Side-chain substitutions at a minibinder interface

The target is an HTH marR-type domain-containing protein from unclassified Lachnospiraceae, and the sequence shown may be one domain of it.

Target sequence: MTPYLSQKQNQLNRLNKALSEFYHDICVQIGSSDSVFDIFYAIIALGDGCCQKDICDYAFTSKQTIHSAIHRLEKEGFLYLKSAKGREMQIFLTPKGISFSEEKIVPVIDMENQVCSGMNANELDTLLLLTEQYLCQLRAQAANLPFYIQDEKKT

Starting binder sequence: SLEREAFDKARSWLRERRARGDQSSEAVLRLRMRRIIYEVLAKAGVPEDEWPDRARDIVRRVLEALR

The two are predicted to dock like this:
């Protein structure tokens, strides 16, 4: 292996993995795929009438996966898809989609809100600032990678 | 009227939730008001393809009224 991995970078890697596993476990217990969970979460956060592009920009899941999942969810009765004149389809929750959201998604949102409200506000603001600074430093250092092309079309 | 009934039910629900100190995000409150409105529209026999736009409009007006 190359010279030593930073102990702080190793701790960051472990925390990122733990966060991913935490949410995956929630999805398993809901009986939902990660992509379906991401789509419902995004629709609730963005509001009814959002388009597929908005969901793609919000969620971690690929555009192709989101596209197929949205059409499957509409066919299964979870979503209304309505054409906007000359634009992408608008997405609305059906009564079945609202029921699923209230039962499976809203409790997770409420849990996250409790975590945020239970933390010291200044410390949470600091966490957000430092997380953004860390990402900014990664982007700056990535310019030194011989294969890296700075591309912002994907998050 | 039907619009008034749906508006009144959603407004009364939101007013009561705020009075109880409900800490739900606005996104969750909008979702729950939409359910209330859909139930009114369903009982009145409104075609389902009209529900999304009518509910969005009523939710907007409730939020404006209680701003």
């Amino acid at each position: 292996m190359t010279p030593y991995l930073s102990q702080k970078q190793n701790q960051l890697n472990r925390l990122n993995k733990a966060l991913s596993e935490f949410y995956h476990d929630i999805c398993v217990q809901i009986g939902s795929s990660d992509s379906v969970f991401d789509i419902f979460y995004a629709i609730i956060a963005l509001g009814d009438g959002c388009c597929q592009k908005d969901i793609c920009d919000y969620a971690f899941t690929s555009k192709q996966t989101i596209h197929s999942a949205i059409h499957r969810l509409e066919k299964e009765g979870f979503l209304y898809l309505k054409s906007a004149k000359g634009r992408e389809m608008q997405i609305f929750l059906t009564p079945k989609g609202i029921s699923f959201s209230e039962e499976k998604i809203v409790p997770v949102i409420d849990m996250e809100n409790q975590v945020c409200s239970g933390m010291n506000a200044n410390e949470l603001d600091t966490l957000l600032l430092l997380t953004e600074q860390y990402l900014c430093q990664l982007r700056a250092q990535a310019a030194n990678l011989p294969f890296y092309i700075q591309d912002e079309k994907k998050t | 009227s039907l619009e008034r009934e749906a508006f009144d039910k959603a407004r009364s629900w939101l007013r009561e939730r705020r009075a109880r100190g409900d800490q739900s995000s606005e996104a969750v409150l909008r979702l729950r008001m939409r359910r209330i409105i859909y139930e009114v529209l369903a009982k009145a026999g409104v075609p389902e393809d009209e529900w999304p736009d009518r509910a969005r409009d009523i939710v907007r007006r409730v939020l404006e009224a209680l701003r």

Nothing here was tested at the bench; all structures and all effects on binding are computed predictions.

The first round applies p.Glu48Lys to the starting design, which serves as the reference. Glu48, in the binder's third helix, lies against target Tyr80 and forms a hydrogen bond with it. Predicted affinity is much lower. The variant cannot be placed reliably on the target, so its contacts are unknown. Lysine reverses the charge and cannot accept a hydrogen bond from a tyrosine hydroxyl, which may account for the loss.

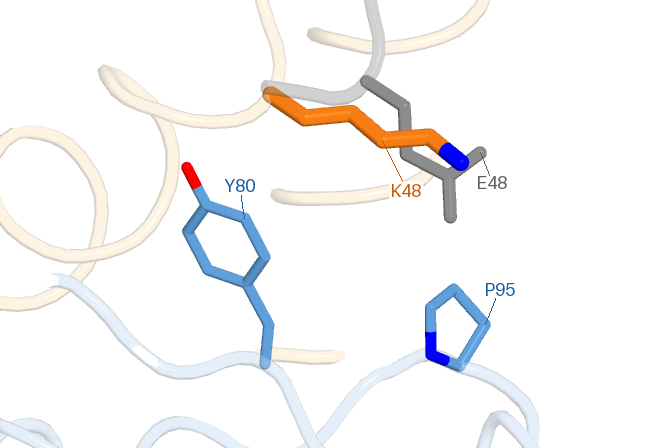
The p.Glu48Lys substitution near target Tyr80 and Pro95, with the old side chain in gray, the new one in orange and target residues in blue. Dashes in these pictures mark polar contacts in a single prediction; the text counts only contacts that most of the models share.

Round 2 tests p.Pro52Trp in the same helix, where the proline nestles against target Tyr80, Lys82 and Phe92. The result is a far lower predicted affinity, again without a dependable model of the complex. A bulky indole probably cannot fit where the compact proline ring sits, and removing proline may also alter the local backbone.

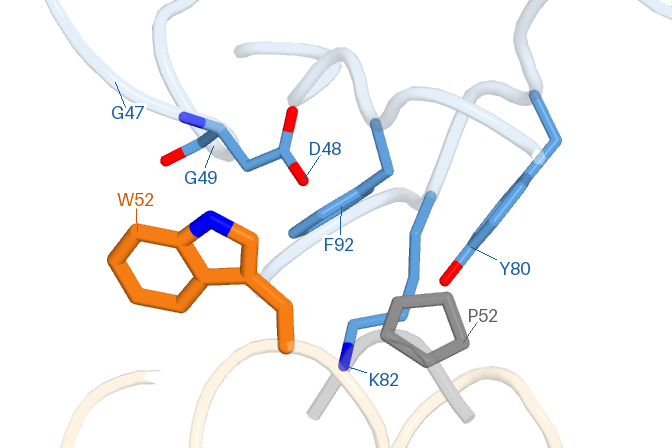
Binder p.Pro52Trp with target Gly47, Asp48, Gly49, Tyr80, Lys82 and Phe92.

In round 3, p.Glu48Gln exchanges the carboxylate that bonds to target Tyr80 for a neutral amide of similar size. Predicted affinity is lower. Gln48 leaves Tyr80 and only grazes target Pro95. Binder Tyr38 also loses contact with target Tyr80 and Thr94, and binder Pro52 with target Lys82. An amide is a weaker hydrogen-bond acceptor than a carboxylate, and losing that attachment may loosen the surrounding patch.

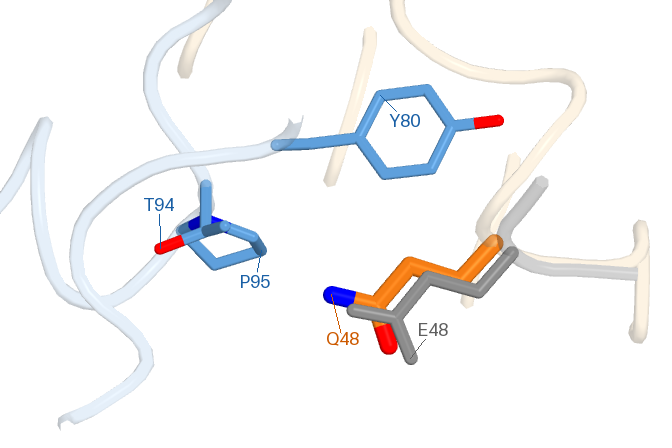
Binder p.Glu48Gln with target Tyr80, Thr94 and Pro95.

Round 4 introduces p.Asp53Glu, lengthening a third-helix side chain that forms a salt bridge with target Lys82. Predicted affinity is higher, and this variant becomes the reference. Glu53 gives up the salt bridge and just brushes target Phe92, while binder Leu31 gains contact with target Ser101. These contacts do not readily explain the gain. Glutamate generally suits a helix better than aspartate does, which could contribute.

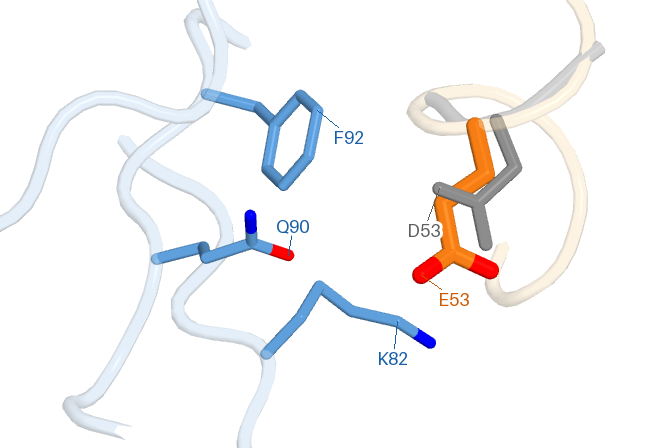
Binder p.Asp53Glu with target Lys82, Gln90 and Phe92.

Round 5 moves to the binder's second helix with p.Arg35Lys. In the reference, Arg35 rests on target Ile98 and Glu102 and forms a salt bridge with the latter. Predicted affinity is essentially unchanged, and the arginine stays. Lys35 keeps both the Ile98 contact and the salt bridge, suggesting that either long, flexible chain with a positive tip can do the job.

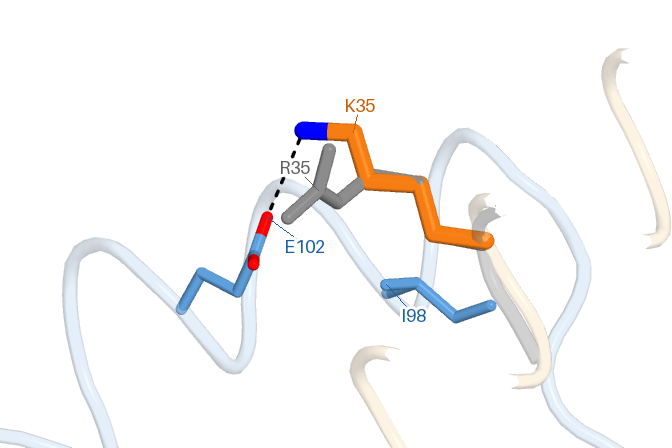
Binder p.Arg35Lys with target Ile98 and Glu102.

The substitution in round 6, p.Glu48Asp, keeps the charge of the residue bonded to target Tyr80 but shortens it by a methylene group. It gives a much lower predicted affinity. Asp48 of the binder still touches Tyr80, but the hydrogen bond is gone. Negative charge alone is evidently insufficient, and the carboxylate seems to need glutamate's reach.

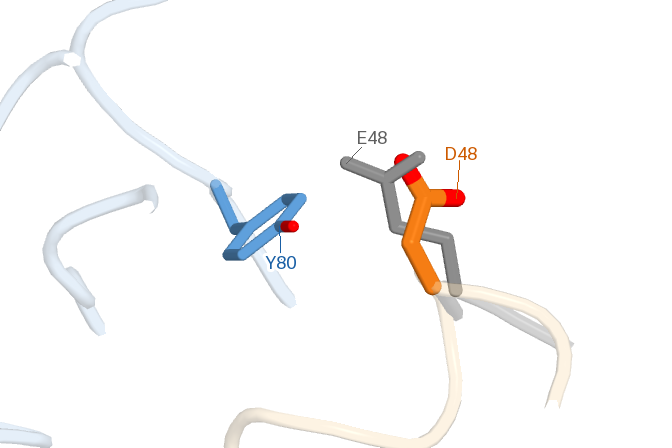
Binder p.Glu48Asp with target Tyr80.

In round 7, p.Arg56Ala trims a third-helix side chain that lies against target Phe92. Predicted affinity stays about level, so the reference is retained. Ala56 makes only a glancing contact with the ring. Since most of the side chain can go at no evident cost, its contact with Phe92 probably contributes little.

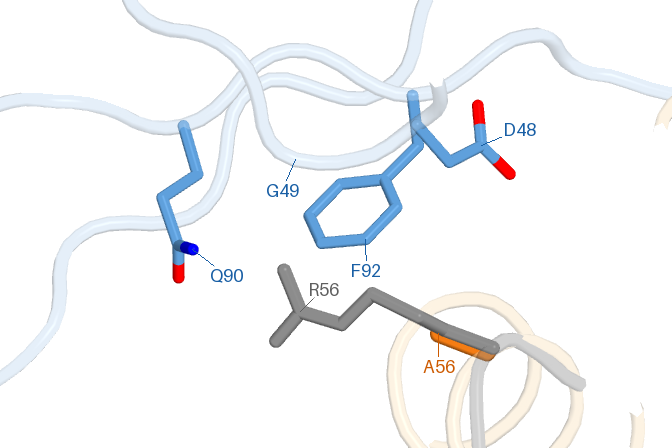
Binder p.Arg56Ala with target Asp48, Gly49, Gln90 and Phe92.

Round 8 examines p.Arg35His, at the position that touches target Ile98 and pairs with target Glu102. Here predicted affinity is far lower, and no trustworthy binding arrangement emerges. Histidine is shorter and stiffer than arginine or lysine and is mostly uncharged at neutral pH, so it is unlikely to maintain the salt bridge that both of them make.

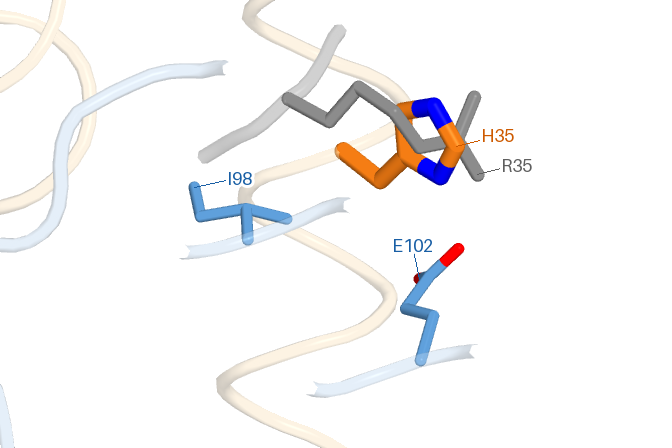
Binder p.Arg35His with target Ile98 and Glu102.

Round 9 reverses a charge in the third helix with p.Asp49Arg. Asp49 forms a hydrogen bond to target Lys82 through its backbone. There is no appreciable change in predicted affinity, and the substitution is not kept. Arg49 makes the same bond. A main-chain interaction can survive a change of side chain, which probably explains why even the opposite charge is tolerated.

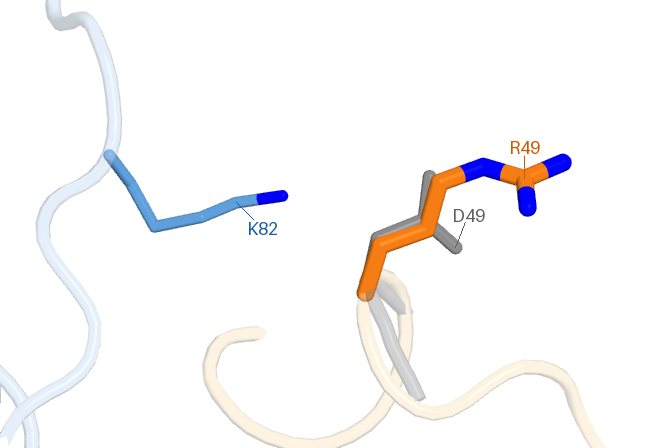
Binder p.Asp49Arg with target Lys82.

For round 10, p.Leu31Phe puts an aromatic ring in place of a second-helix leucine that contacts target Ile98 and Ser101. Predicted affinity is much lower. The model leaves the variant's position on the target uncertain. Both residues are hydrophobic, so the likelier difficulty is that the larger, rigid ring does not fit the space leucine occupies.

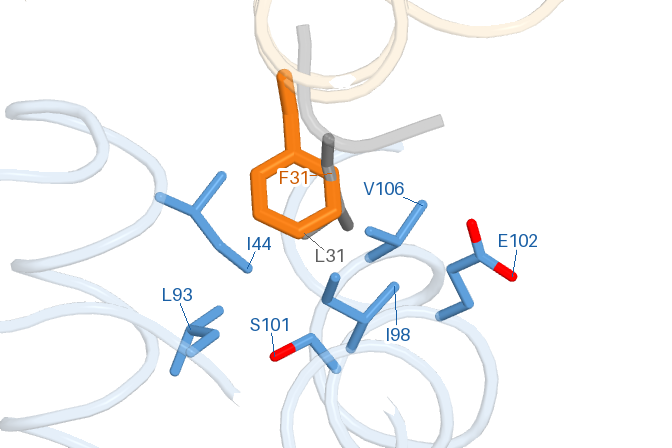
Binder p.Leu31Phe with target Ile44, Leu93, Ile98, Ser101, Glu102 and Val106.

Round 11 replaces the same leucine, still against target Ile98 and Ser101, through p.Leu31Gln. This too leaves predicted affinity far lower and yields no credible complex. Glutamine is close to leucine in size, but its amide would be costly to bury beside Ile98. Together with the phenylalanine result, this suggests that the site selects for both shape and nonpolar character.

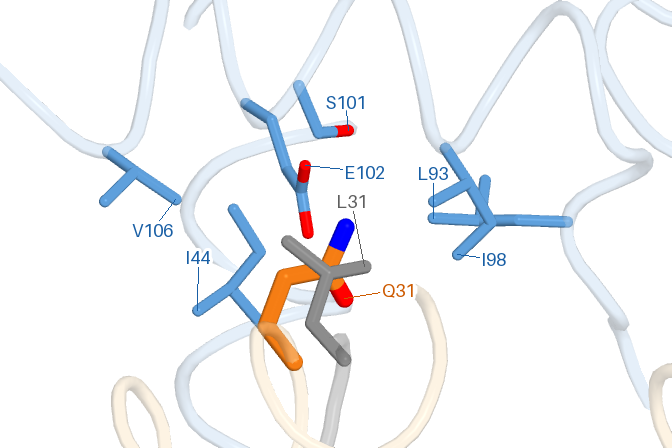
Binder p.Leu31Gln with target Ile44, Leu93, Ile98, Ser101, Glu102 and Val106.

In round 12, p.Glu48Arg puts a long, basic side chain in place of the hydrogen-bond partner of target Tyr80. A much lower predicted affinity follows. Arg48 finds no lasting partner on the target. Binder Tyr38 parts from target Tyr80 and Thr94, and binder Arg56 from target Phe92, although binder Glu53 settles against that ring. The results for lysine, glutamine, aspartate and arginine all fit a need for a strong acceptor at just the right distance from Tyr80.

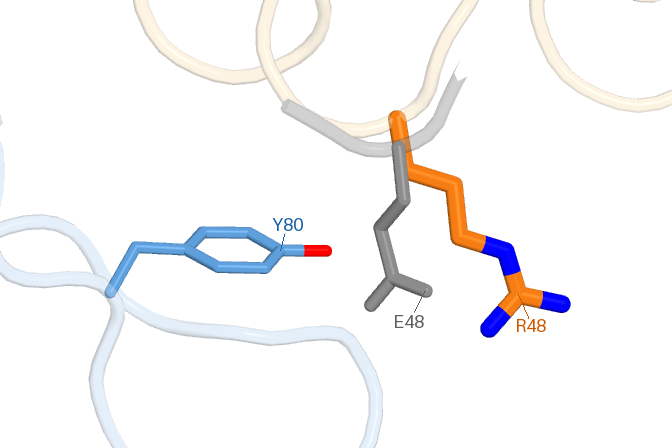
Binder p.Glu48Arg with target Tyr80.

Round 13 tests p.Arg34Thr in the second helix. Arg34 lies against target Ile98 and Asp48 and forms a salt bridge with that aspartate. Predicted affinity is higher, and the variant, which also carries Glu53, becomes the reference. Thr34 keeps only the Ile98 contact, while binder Glu53 now rests on target Phe92. The salt bridge appears dispensable. A short side chain may cover Ile98 without the cost of immobilizing a flexible arginine, though the contacts alone do not establish this.

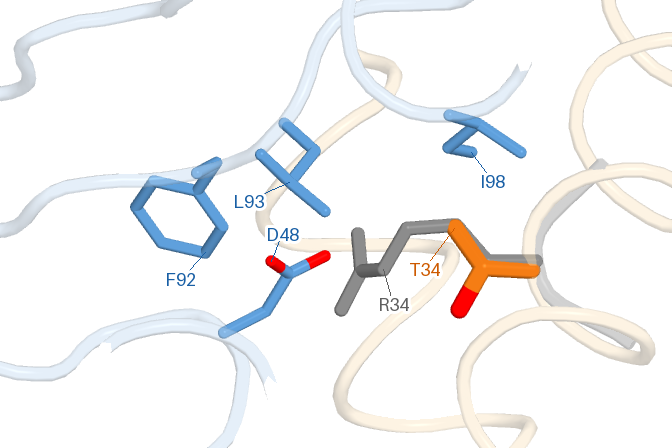
Binder p.Arg34Thr with target Asp48, Phe92, Leu93 and Ile98.

Round 14 changes the neighboring residue with p.Arg35Phe. Arg35 still leans on target Ile98 and pairs with target Glu102. The variant's predicted affinity is far lower, and its placement is unresolved. Phenylalanine could in principle cover Ile98, but it offers no charge to Glu102. As with histidine, a rigid ring seems a poor replacement for a flexible cation.

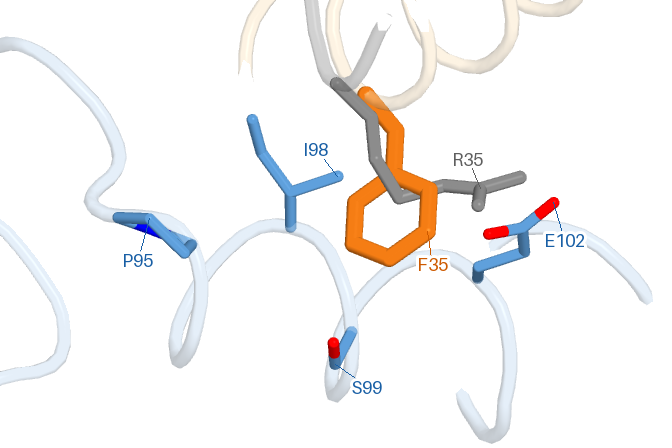
Binder p.Arg35Phe with target Pro95, Ile98, Ser99 and Glu102.

In round 15, p.Ala27Gly removes a methyl group that sits against target Ile44, early in the binder's second helix. This gives a higher predicted affinity, and Gly27 joins Thr34 and Glu53 in the new reference. The glycine hardly meets Ile44, but binder Leu31 now reaches it. Glycine usually destabilizes a helix, yet here the space it frees may let the helix settle so that the leucine makes a more useful hydrophobic contact.

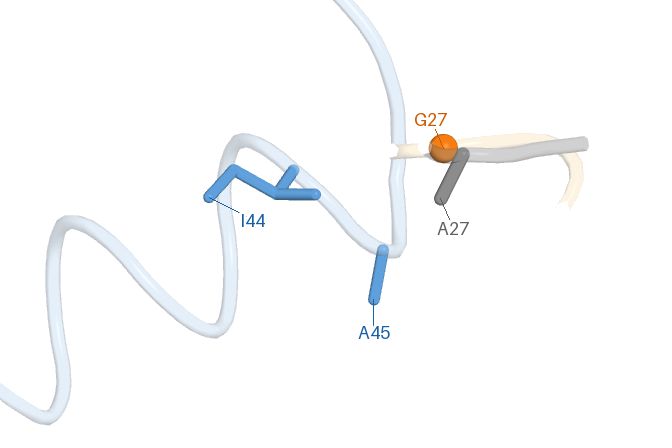
Binder p.Ala27Gly with target Ile44 and Ala45.

Round 16 applies p.Glu39Ala to a second-helix residue with no persistent contact to the target. Predicted affinity is about the same, and the reference stands. Ala39 is likewise out of contact, and although binder Arg35 now rests against target Glu102 as well as pairing with it, no clear benefit results. This is consistent with a position outside the binding surface.

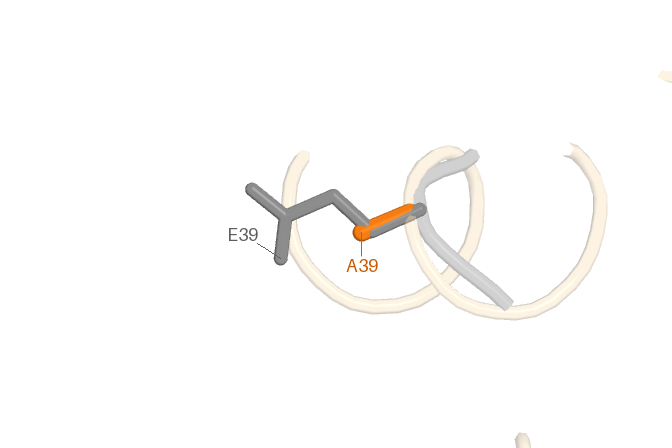
Binder p.Glu39Ala, with no target residue near enough to be drawn.

In round 17, p.Gly27Val places a branched side chain where glycine only skims target Ile44. Predicted affinity is much lower. Val27 does sit against Ile44, but binder Leu31 loses target Ile44 and Glu102, and binder Trp51 loses target Pro95. The valine probably acts as a wedge, gaining a local contact while holding other parts of the binder away. Glycine, alanine and valine together point to a preference for minimal bulk.

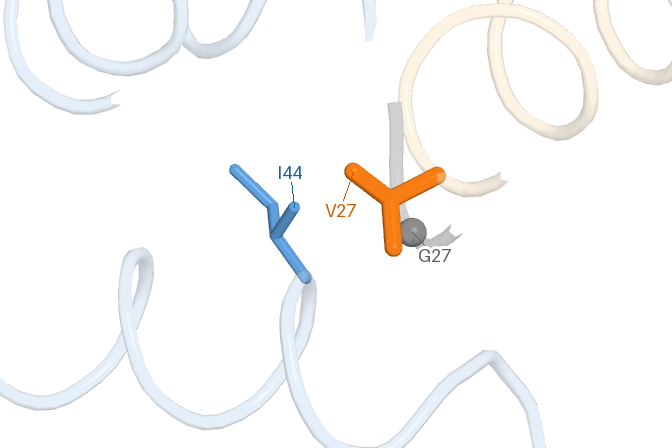
Binder p.Gly27Val with target Ile44.

Round 18 exchanges one isomer for another with p.Leu31Ile. In the current reference, Leu31 touches target Ile44, Ile98 and Glu102. The change leaves predicted affinity far lower. Ile31 keeps Ile44 and Glu102 and adds target Ser101 and Val106, but loses Ile98. Binder Arg32 switches its salt bridge from target Glu102 to Asp110, and binder Glu48 gains contact with target Pro95. Meanwhile, binder Arg35 leaves target Ile98 and binder Tyr38 leaves target Tyr80. Branching next to the backbone seems to shift the whole helix, so that even a residue of identical size and similar hydrophobicity fits poorly.

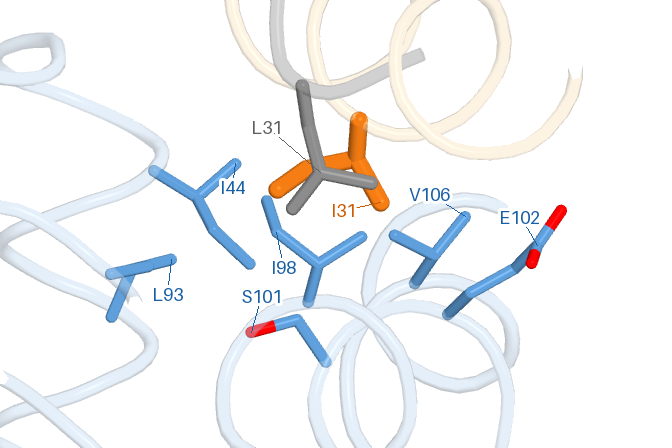
Binder p.Leu31Ile with target Ile44, Leu93, Ile98, Ser101, Glu102 and Val106.

Round 19 tests p.Tyr38Asp in the second helix. The tyrosine lies among target Tyr80, Thr94, Pro95 and Ile98 and forms a hydrogen bond to the backbone of target Leu93. With aspartate, predicted affinity is much lower, and the model cannot settle on a convincing complex. A short, charged side chain would presumably leave the ring's space empty, fall short of Leu93 and bring a charge into largely nonpolar surroundings.

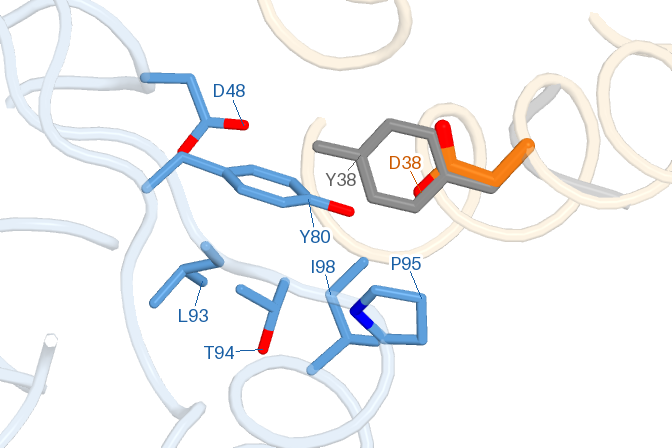
Binder p.Tyr38Asp, overlaid on the reference's pose, with target Asp48, Tyr80, Leu93, Thr94, Pro95 and Ile98.

The best design is the reference established in round 15, which carries p.Ala27Gly, p.Arg34Thr and p.Asp53Glu. Its predicted affinity is much higher than that of the starting design, and its interface is modelled with confidence.

Final binder sequence: SLEREAFDKARSWLRERRARGDQSSEGVLRLRMTRIIYEVLAKAGVPEDEWPERARDIVRRVLEALR

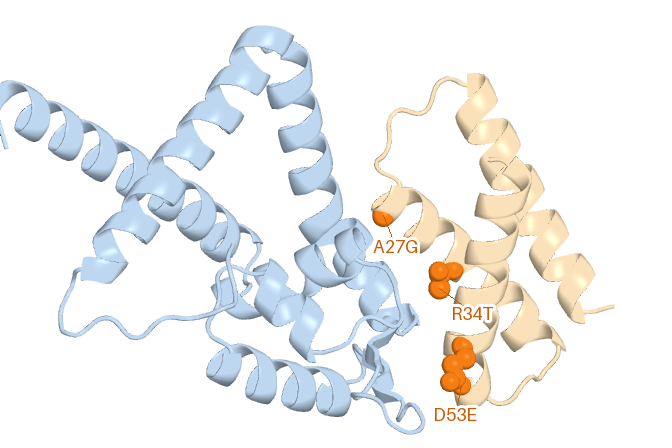
The final complex, with the target in pale blue, the binder in pale orange and the side chains that differ from the start as orange spheres.

For this target, the predictions favor a binder whose second helix fits closely against the surface around target Ile44, Ile98 and Glu102. Position 31 needs leucine's particular nonpolar shape, with phenylalanine, glutamine and isoleucine all to be avoided. Position 35 needs a long, flexible cation, arginine or lysine, to cross Ile98 and pair with Glu102, and neither ring tried there serves. Tyr38 is best retained for its broad contact and its bond to the target backbone. Glycine is preferred at position 27, where bulk should be avoided, and threonine is preferred to arginine at 34.

On the third helix, the predictions favor glutamate at 48 to bond with target Tyr80, rather than a shorter, neutral or basic replacement. They also favor compact proline over tryptophan at 52, and glutamate over aspartate at 53. Binder positions 39, 49 and 56 tolerate the substitutions tried. Other modelled contacts remain untested by substitution: binder Val28 with target Val106 and Ile109, binder Arg30 with the backbone of target Ile44 and Ala45, binder Arg32 with target Glu102, and binder Trp51 with target Pro95.

Overall, the predictions favor preserving the fit around binder Leu31, Arg35, Tyr38, Glu48 and Pro52. The salt bridges to target Asp48 and Lys82 can be given up, and a new contact is to be avoided if it comes at the expense of that fit.